A minibinder against cyanobacterial CheW

The binder covered a surface of chemotaxis protein CheW, from Cyanophyceae, where hydrophobic side chains on beta strands lay beside a short helix and loops bearing charged residues. None of these 90-residue binders was made or assayed; structures and outcomes alike were computed.

Target sequence: MSQTSISSQDSSIVHPNAKLVAFSVGQLTLAVRIEQVDKVVNLPTVYGSGLKPVGLAQVDEHNITVIDLQRRLFGITAESMPTPYLILLHTRSGEGIGIPVSDTPMLIEVPTNLIRSLPASYRRADTLEIASHIAIISEAEQTRTLFLLDVEQLSSSIQIH

Starting binder: GDPNIIEFELNGIRYRFNKRTRTLAYYDEDGELIDIEIEEIIPFPRDEENGVDPYLLRPRLPGYDRYVPLLIVIQDLNEPGLYRVEVLLL

Structure prediction before any mutation:
């Protein structure tokens, strides 16, 4: 029998990458799976009460529910970042939702073994309740922390108050 | 110093985190070290290849009336005893 360990090669082969679309909201880097993204556009005029972090916009003659996630997560602050882009997401119901974001979203590939579920205690109502997973990606001199949105939870929570 | 002791500043307050004991404390106005109660420390694997130690906690930080999520990410640098620490208050 060969002197090589057979078990080590099987372990290294079974960690495929997930393709995520990452974007900034305030100081957080958020992500969604690429299959959930319709497209990214310049932020259109958003119509609504102005008192809620939820509004409406028209993109390609379709009405899109716009969720101002920066305002939802951090409230109204003087330090709010501009959000010149809108990322459009698919939902299971087929209803389109849009999230205003500060940077052009970018594609990033993450090994699936680095994507961990957030425990229930972390998802309490006073934190990132809409995030389902966390990924910490390491490079030689820098780390990046990504919070994966639960798009269905986000969509179902539109009627907050 | 002790390589398990990580110090950082957050919102004007100095903190000391012990990686080995997984305990957190802050320095008060008189320079005394005050222990911080932690509701939960969530296991998160070390990235051995890149020397990254993430710690996900729910401490009761000074000035808060509840436990809040805190992520501490420590990356070993190329020189012994040197590290980078990133702290994210959620």
């Amino acid at each position: 029998m060969s002197q090589t360990s057979i078990s080590s090669q099987d372990s290294s082969i079974v960690h495929p990458n997930a393709k995520l679309v990452a974007f900034s909201v305030g100081q957080l880097t958020l992500a969604v799976r690429i299959e959930q993204v319709d497209k990214v556009v310049n932020l259109p005029t958003v119509y609504g009460s102005g008192l809620k972090p939820v509004g409406l916009a028209q993109v390609d003659e379709h009405n899109i529910t716009v969720i101002d996630l920066q305002r939802r997560l951090f409230g109204i602050t003087a330090e709010s970042m501009p959000t010149p882009y809108l990322i459009l997401l698919h939902t299971r119901s087929g209803e389109g939702i849009g999230i205003p974001v500060s940077d052009t979203p970018m594609l990033i590939e993450v090994p699936t073994n680095l994507i961990r579920s957030l425990p229930a205690s972390y998802r309490r109502a006073d934190t990132l309740e809409i995030a389902s997973h966390i990924a910490i990606i390491s490079e030689a001199e820098q780390t990046r922390t990504l919070f994966l949105l639960d798009v269905e939870q986000l969509s179902s929570s539109i009627q907050i108050h | 110093g002790d390589p398990n002791i990580i110090e950082f500043e957050l919102n004007g307050i100095r903190y000391r985190f012990n990686k080995r004991t997984r305990t957190l404390a802050y320095y008060d106005e008189d320079g005394e070290l005050i222990d911080i109660e932690i509701e939960e420390i969530i296991p998160f694997p070390r990235d051995e290849e890149n020397g990254v130690d993430p710690y996900l906690l729910r401490p009761r930080l000074p000035g808060y009336d509840r436990y809040v999520p805190l992520l501490i990410v420590i990356q070993d640098l190329n020189e012994p005893g040197l590290y980078r620490v990133e702290v994210l208050l959620l």

Each round made replacements in the parent, meaning the best binder up to that point.

Round 1. N50R/L90Y changed two binder loop residues: Asn50, which touched target Ser138, and Leu90, which lay against target Leu128 and Phe147. Relative to the parent, the pair made the predicted interaction weaker and was dropped. No reliable arrangement of the complex emerged. The larger side chains may have crowded the interface, but neither could be blamed alone.

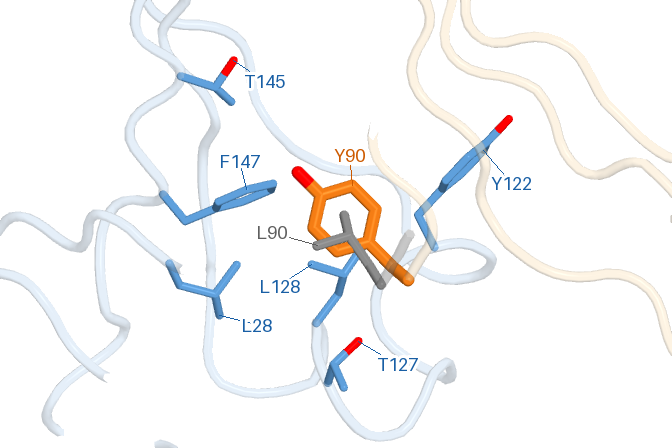
L90Y near target Leu128 and Phe147, with the old side chain gray, the new one orange and target residues blue. Only one of the repeated predictions is pictured each time, with dashes for its possible hydrogen bonds; only those that persist from model to model count as bonds in the text.

Round 2. R84H replaced a strand arginine that touched target Glu141 and hydrogen-bonded to its backbone. The variant was predicted to bind more tightly and became the parent. His84 rested on target Gln142 instead. Elsewhere, binder Glu40, Pro45 and Asp47 gained contacts with target Tyr122, Arg116 and Leu114, respectively, while binder Pro69 eased off Tyr122. A shorter side chain may have let the binder settle better.

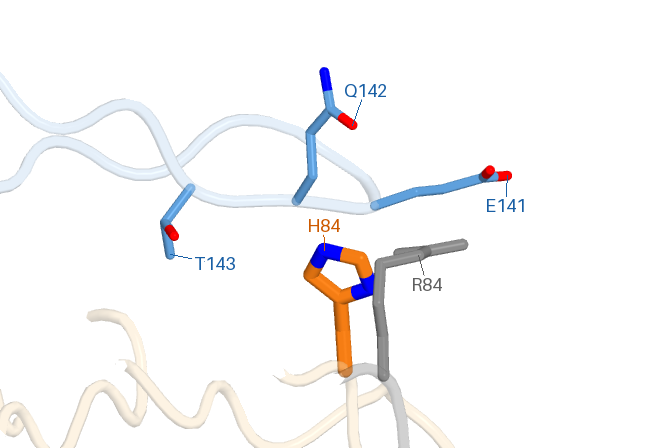
R84H beside target Glu141, Gln142 and Thr143.

Round 3. I42H replaced a strand isoleucine lying against target Pro119 and Tyr122. It was expected to weaken binding greatly, and the parent stayed. The variant could not be placed confidently on the target, leaving no contacts to explain the loss.

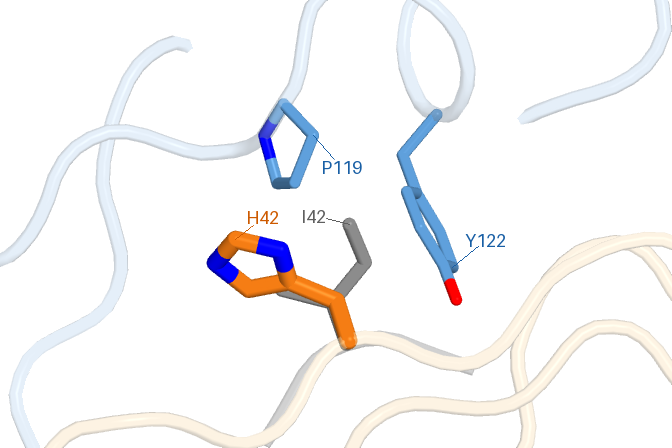
I42H beside target Pro119 and Tyr122.

Round 4. N78P/L90V altered two loop residues. Asn78 had no lasting target contact, whereas Leu90 touched target Leu128 and Phe147 and hydrogen-bonded through its backbone to target Thr127. One would expect this variant to bind more tightly, and it was carried forward. Val90 kept those contacts and added packing against Thr127, while Pro78 grazed target Glu141. Valine may have fitted more snugly, or proline stiffened its loop; their effects were not separated.

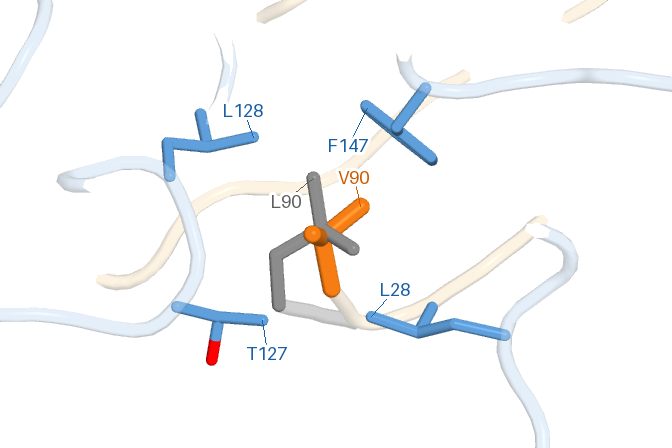
L90V among target Leu28, Thr127, Leu128 and Phe147.

Round 5. R58Y replaced a strand arginine that hydrogen-bonded with target Tyr122, formed a salt bridge with target Asp126 and lay against the like-charged target Arg124. In predicted binding, the variant underperformed the parent and was set aside. Tyr58 touched only Arg124, and binder Glu40 and Leu57 also lost polar contacts. These losses probably outweighed any relief of charge repulsion.

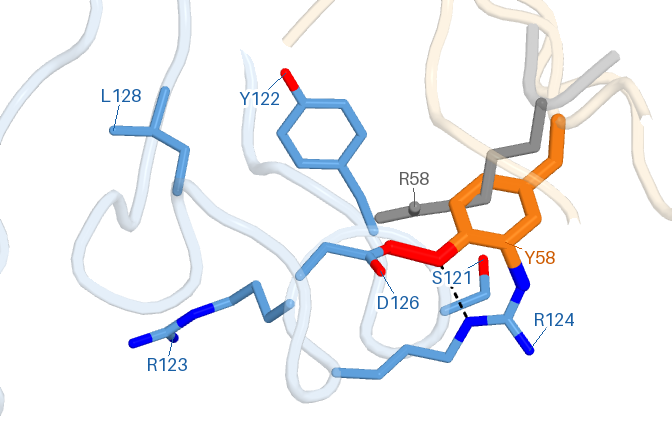
R58Y near target Tyr122, Arg124 and Asp126.

Round 6. L71A shortened a strand leucine seated on target Ile134 and Thr145. The computed verdict for binding was severe impairment, so leucine stayed. No dependable bound structure was found. Alanine's methyl group was probably too small to cover this largely hydrophobic patch on the target's strands.

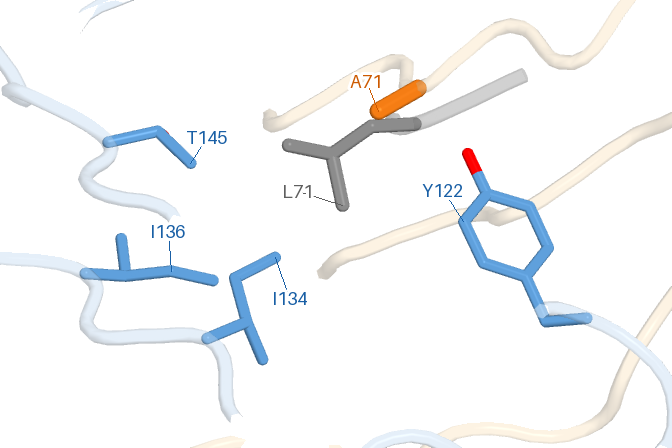
L71A near target Ile134, Ile136 and Thr145.

Round 7. I42H was tried again, now in a parent carrying N78P/L90V, where Ile42 still touched target Pro119 and Tyr122. It made the modelled interaction stronger and was kept. His42 retained both contacts. Binder Glu40 gained a backbone hydrogen bond to Tyr122 but lost its salt bridge to target Arg124, and binder Leu57 and Arg58 each lost a hydrogen bond to Tyr122. These exchanges did not explain the reversal from round 3, which suggested that histidine's value depended on the rest of the binder.

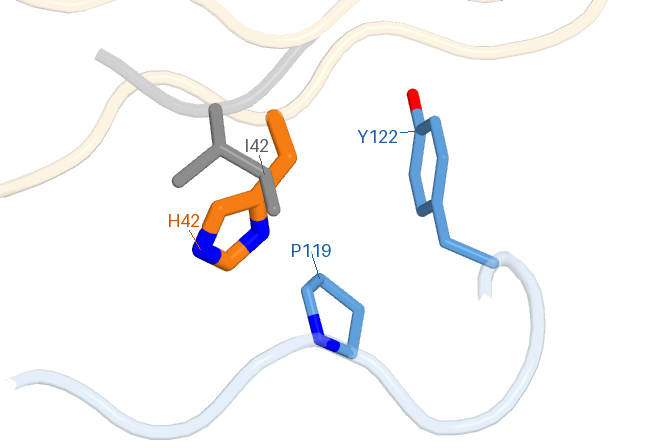
I42H with target Pro119 and Tyr122.

Round 8. H42Q/L57K replaced the histidine resting on target Pro119 and Tyr122 and a strand leucine that only brushed Tyr122. The variant was predicted to bind far less tightly and was discarded. Gln42 touched only Pro119, Lys57 made no steady contact, and binder Glu40 let go of Tyr122. Losing the grip on this tyrosine plausibly outweighed contacts gained elsewhere, though either replacement could have been responsible.

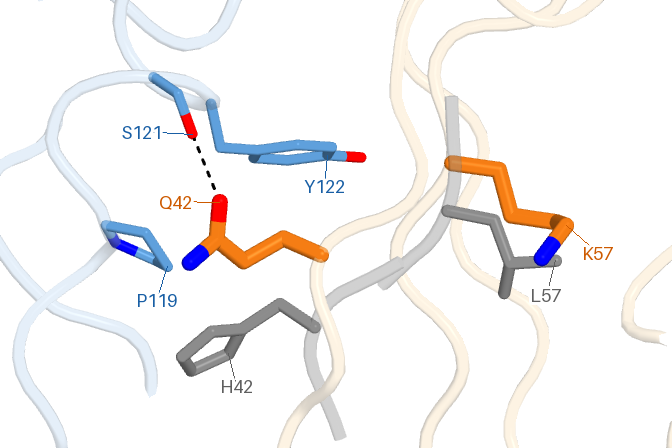
H42Q/L57K near target Pro119, Ser121 and Tyr122.

Round 9. P69I/H84N changed a loop proline that scarcely reached target Tyr122 and the strand histidine on target Gln142. One would expect tighter binding from this pair, and both replacements entered the parent. Ile69 nestled against target Tyr122 and Leu128, Asn84 hydrogen-bonded to the backbone of target Glu141, and binder Gln75 picked up Gln142. Better hydrophobic filling, the new hydrogen bond, or both may have helped.

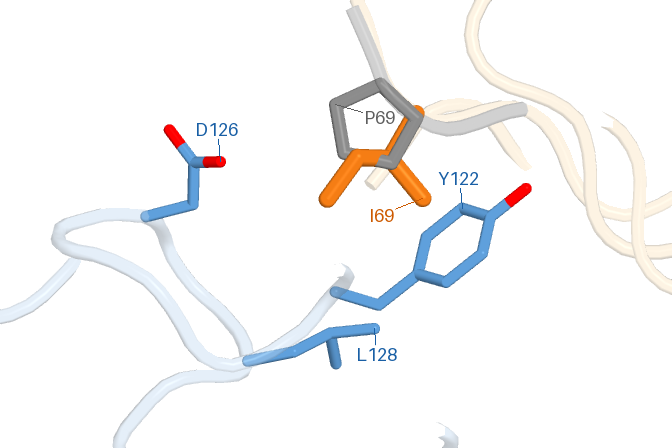
P69I near target Tyr122, Asp126 and Leu128.

Round 10. R58D reversed the charge of Arg58, which in this parent touched target Tyr122 and hydrogen-bonded to the backbone of target Ser121. It was expected to weaken binding and was not kept. Asp58 still touched Tyr122 and formed a salt bridge with target Arg124, but lost the hydrogen bond. Together with round 5, this suggested that arginine's long reach to the target backbone mattered more than matching the nearby charge.

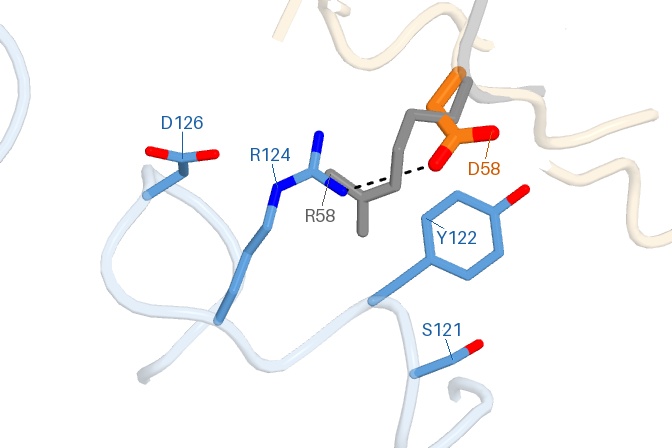
R58D near target Ser121, Tyr122, Arg124 and Asp126.

Round 11. I69S/Q75R replaced the isoleucine on target Tyr122 and Leu128 and a strand glutamine that lay along target Glu141, Gln142 and Thr143, hydrogen-bonding to the Gln142 backbone. The pair fell short of the parent in predicted binding and was dropped. Ser69 only skimmed its partners. Arg75 bonded to the Glu141 backbone, while binder Asn84 lost its own bond there. Reduced hydrophobic packing and rearranged hydrogen bonds were both plausible causes.

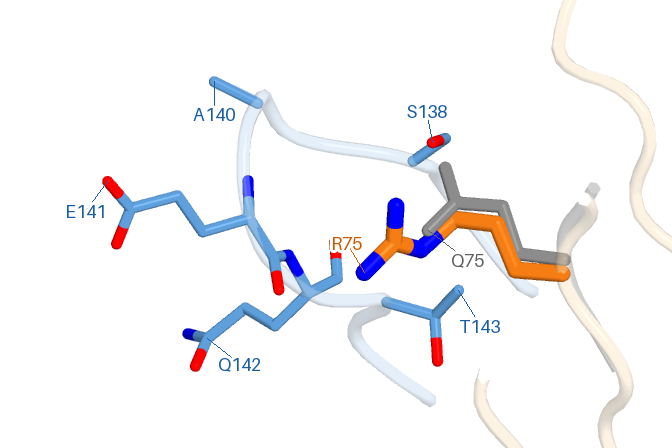
Q75R near target Glu141, Gln142 and Thr143.

Round 12. L57V/L77N changed a strand leucine that grazed target Tyr122 and a loop leucine resting on target Glu141. The computed verdict for binding was essentially no change, and the parent stayed. Val57 still grazed Tyr122, and Asn77 made no lasting contact. Binder Glu86 gained contacts with target Thr143 as binder Gln75 lost some packing. Either these leucines contributed little, or gains offset losses.

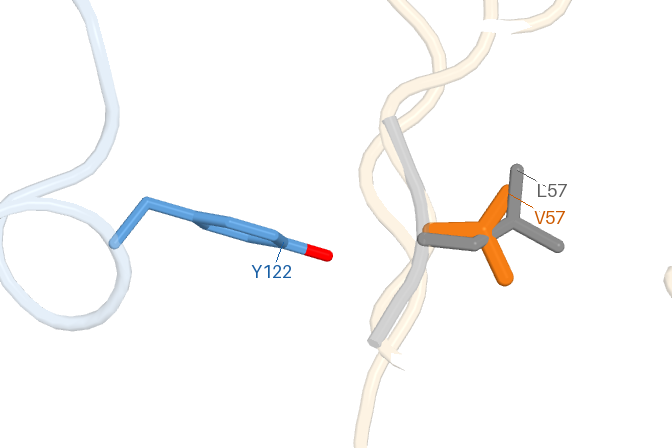
L57V beside target Tyr122.

Round 13. E40Y replaced a strand glutamate that hydrogen-bonded to target Ser121 and held target Tyr122 through packing and a backbone hydrogen bond. It made the predicted interaction weaker, so glutamate remained. Tyr40 merely leaned on Ser121, and binder Arg58 lost its bond to that serine's backbone. The bulky ring seemingly disrupted the polar contacts along the target helix.

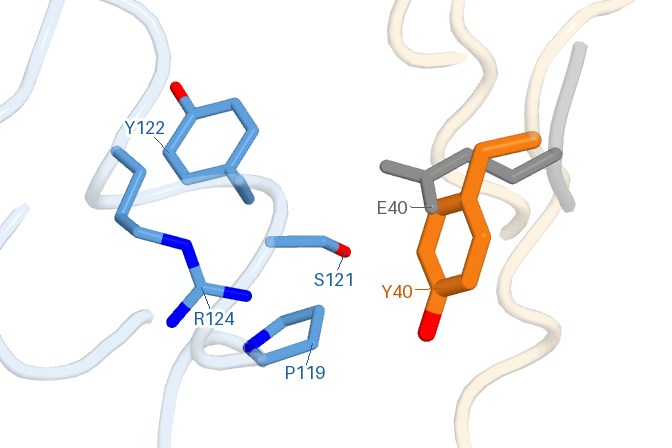
E40Y near target Pro119, Ser121, Tyr122 and Arg124.

Round 14. I41F enlarged a strand isoleucine in marginal contact with target Tyr122. The variant was predicted to bind about as tightly as the parent, which was retained. Phe41 likewise hardly reached Tyr122. Side chains alternate faces along a strand, so this one, between binder Glu40 and His42, probably pointed mostly away from the target.

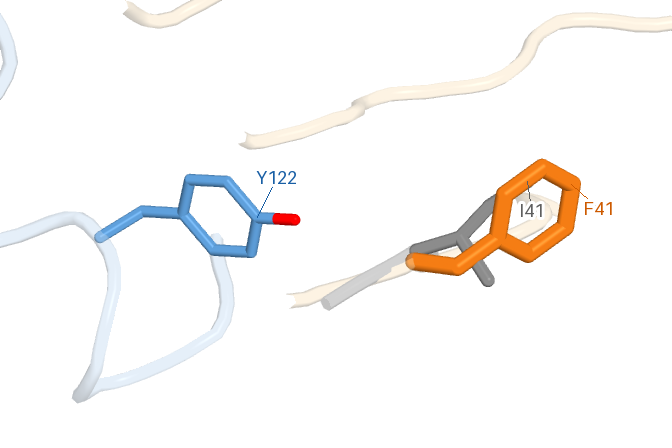
I41F beside target Tyr122.

Round 15. H42P/P54Y changed two strand residues: His42, by then resting on target Pro119 alone, and Pro54, which sat on target Ile136. The pair was expected to weaken binding greatly and was rejected. The binder shifted, leaving Pro42 just brushing target Ser121 and Tyr54 skimming target Arg116 and Ile136. New contacts formed elsewhere, but binder Glu40 lost its hold on the target helix. Proline may have distorted its strand, or tyrosine may have been too bulky.

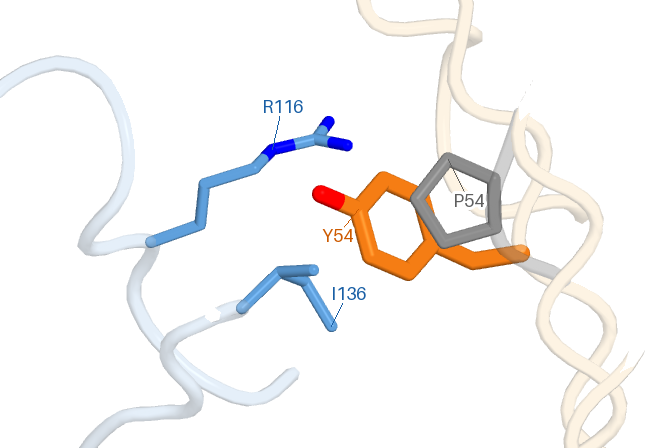
P54Y near target Arg116 and Ile136.

The best design of the series was that of round 9. It differed from the start by I42H/P69I/N78P/R84N/L90V and ranked far above it in predicted binding, with a confidently modelled interface.

Final binder: GDPNIIEFELNGIRYRFNKRTRTLAYYDEDGELIDIEIEEIHPFPRDEENGVDPYLLRPRLPGYDRYVILLIVIQDLPEPGLYNVEVLLV

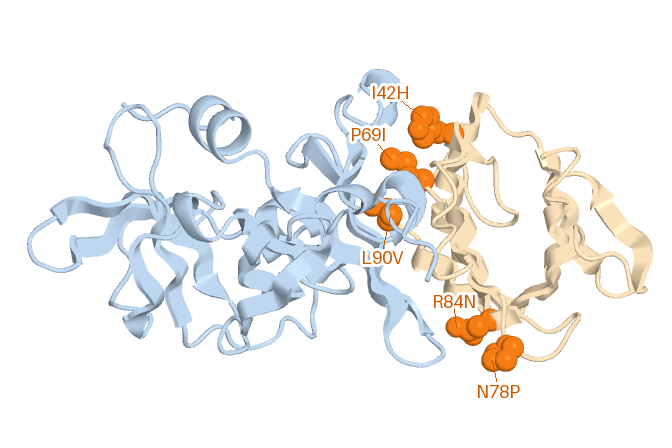
The whole final complex, with the target pale blue, the binder pale orange and side chains that differ from the start as orange spheres.

Against this target, the predictions favored hydrophobic packing bordered by hydrogen bonds. Binder Leu71 covered target Ile134 and Thr145, with binder Phe44, Pro54, Val73 and Leu88 extending the nonpolar contact. At target Ser121 and Tyr122, they favored binder Glu40 and Arg58 as hydrogen-bonding partners, with His42 on neighboring target Pro119, although histidine helped in only one of two parents. Ile69 and Val90 by target Leu128, and Asn84 by target Glu141, belonged to favorable pairs, suggesting aliphatic side chains at the first two positions and a compact polar one at the third.

The predictions argued against shrinking binder position 71 to alanine, putting tyrosine at 40 or 58, or trading Arg58 for an acid to gain a salt bridge. Glutamine or proline at 42, tyrosine at 54 or 90, and serine at 69 were suspect too, though tried only in pairs. Binder positions 41 and 57 appeared to tolerate other hydrophobic residues, without predicted gain.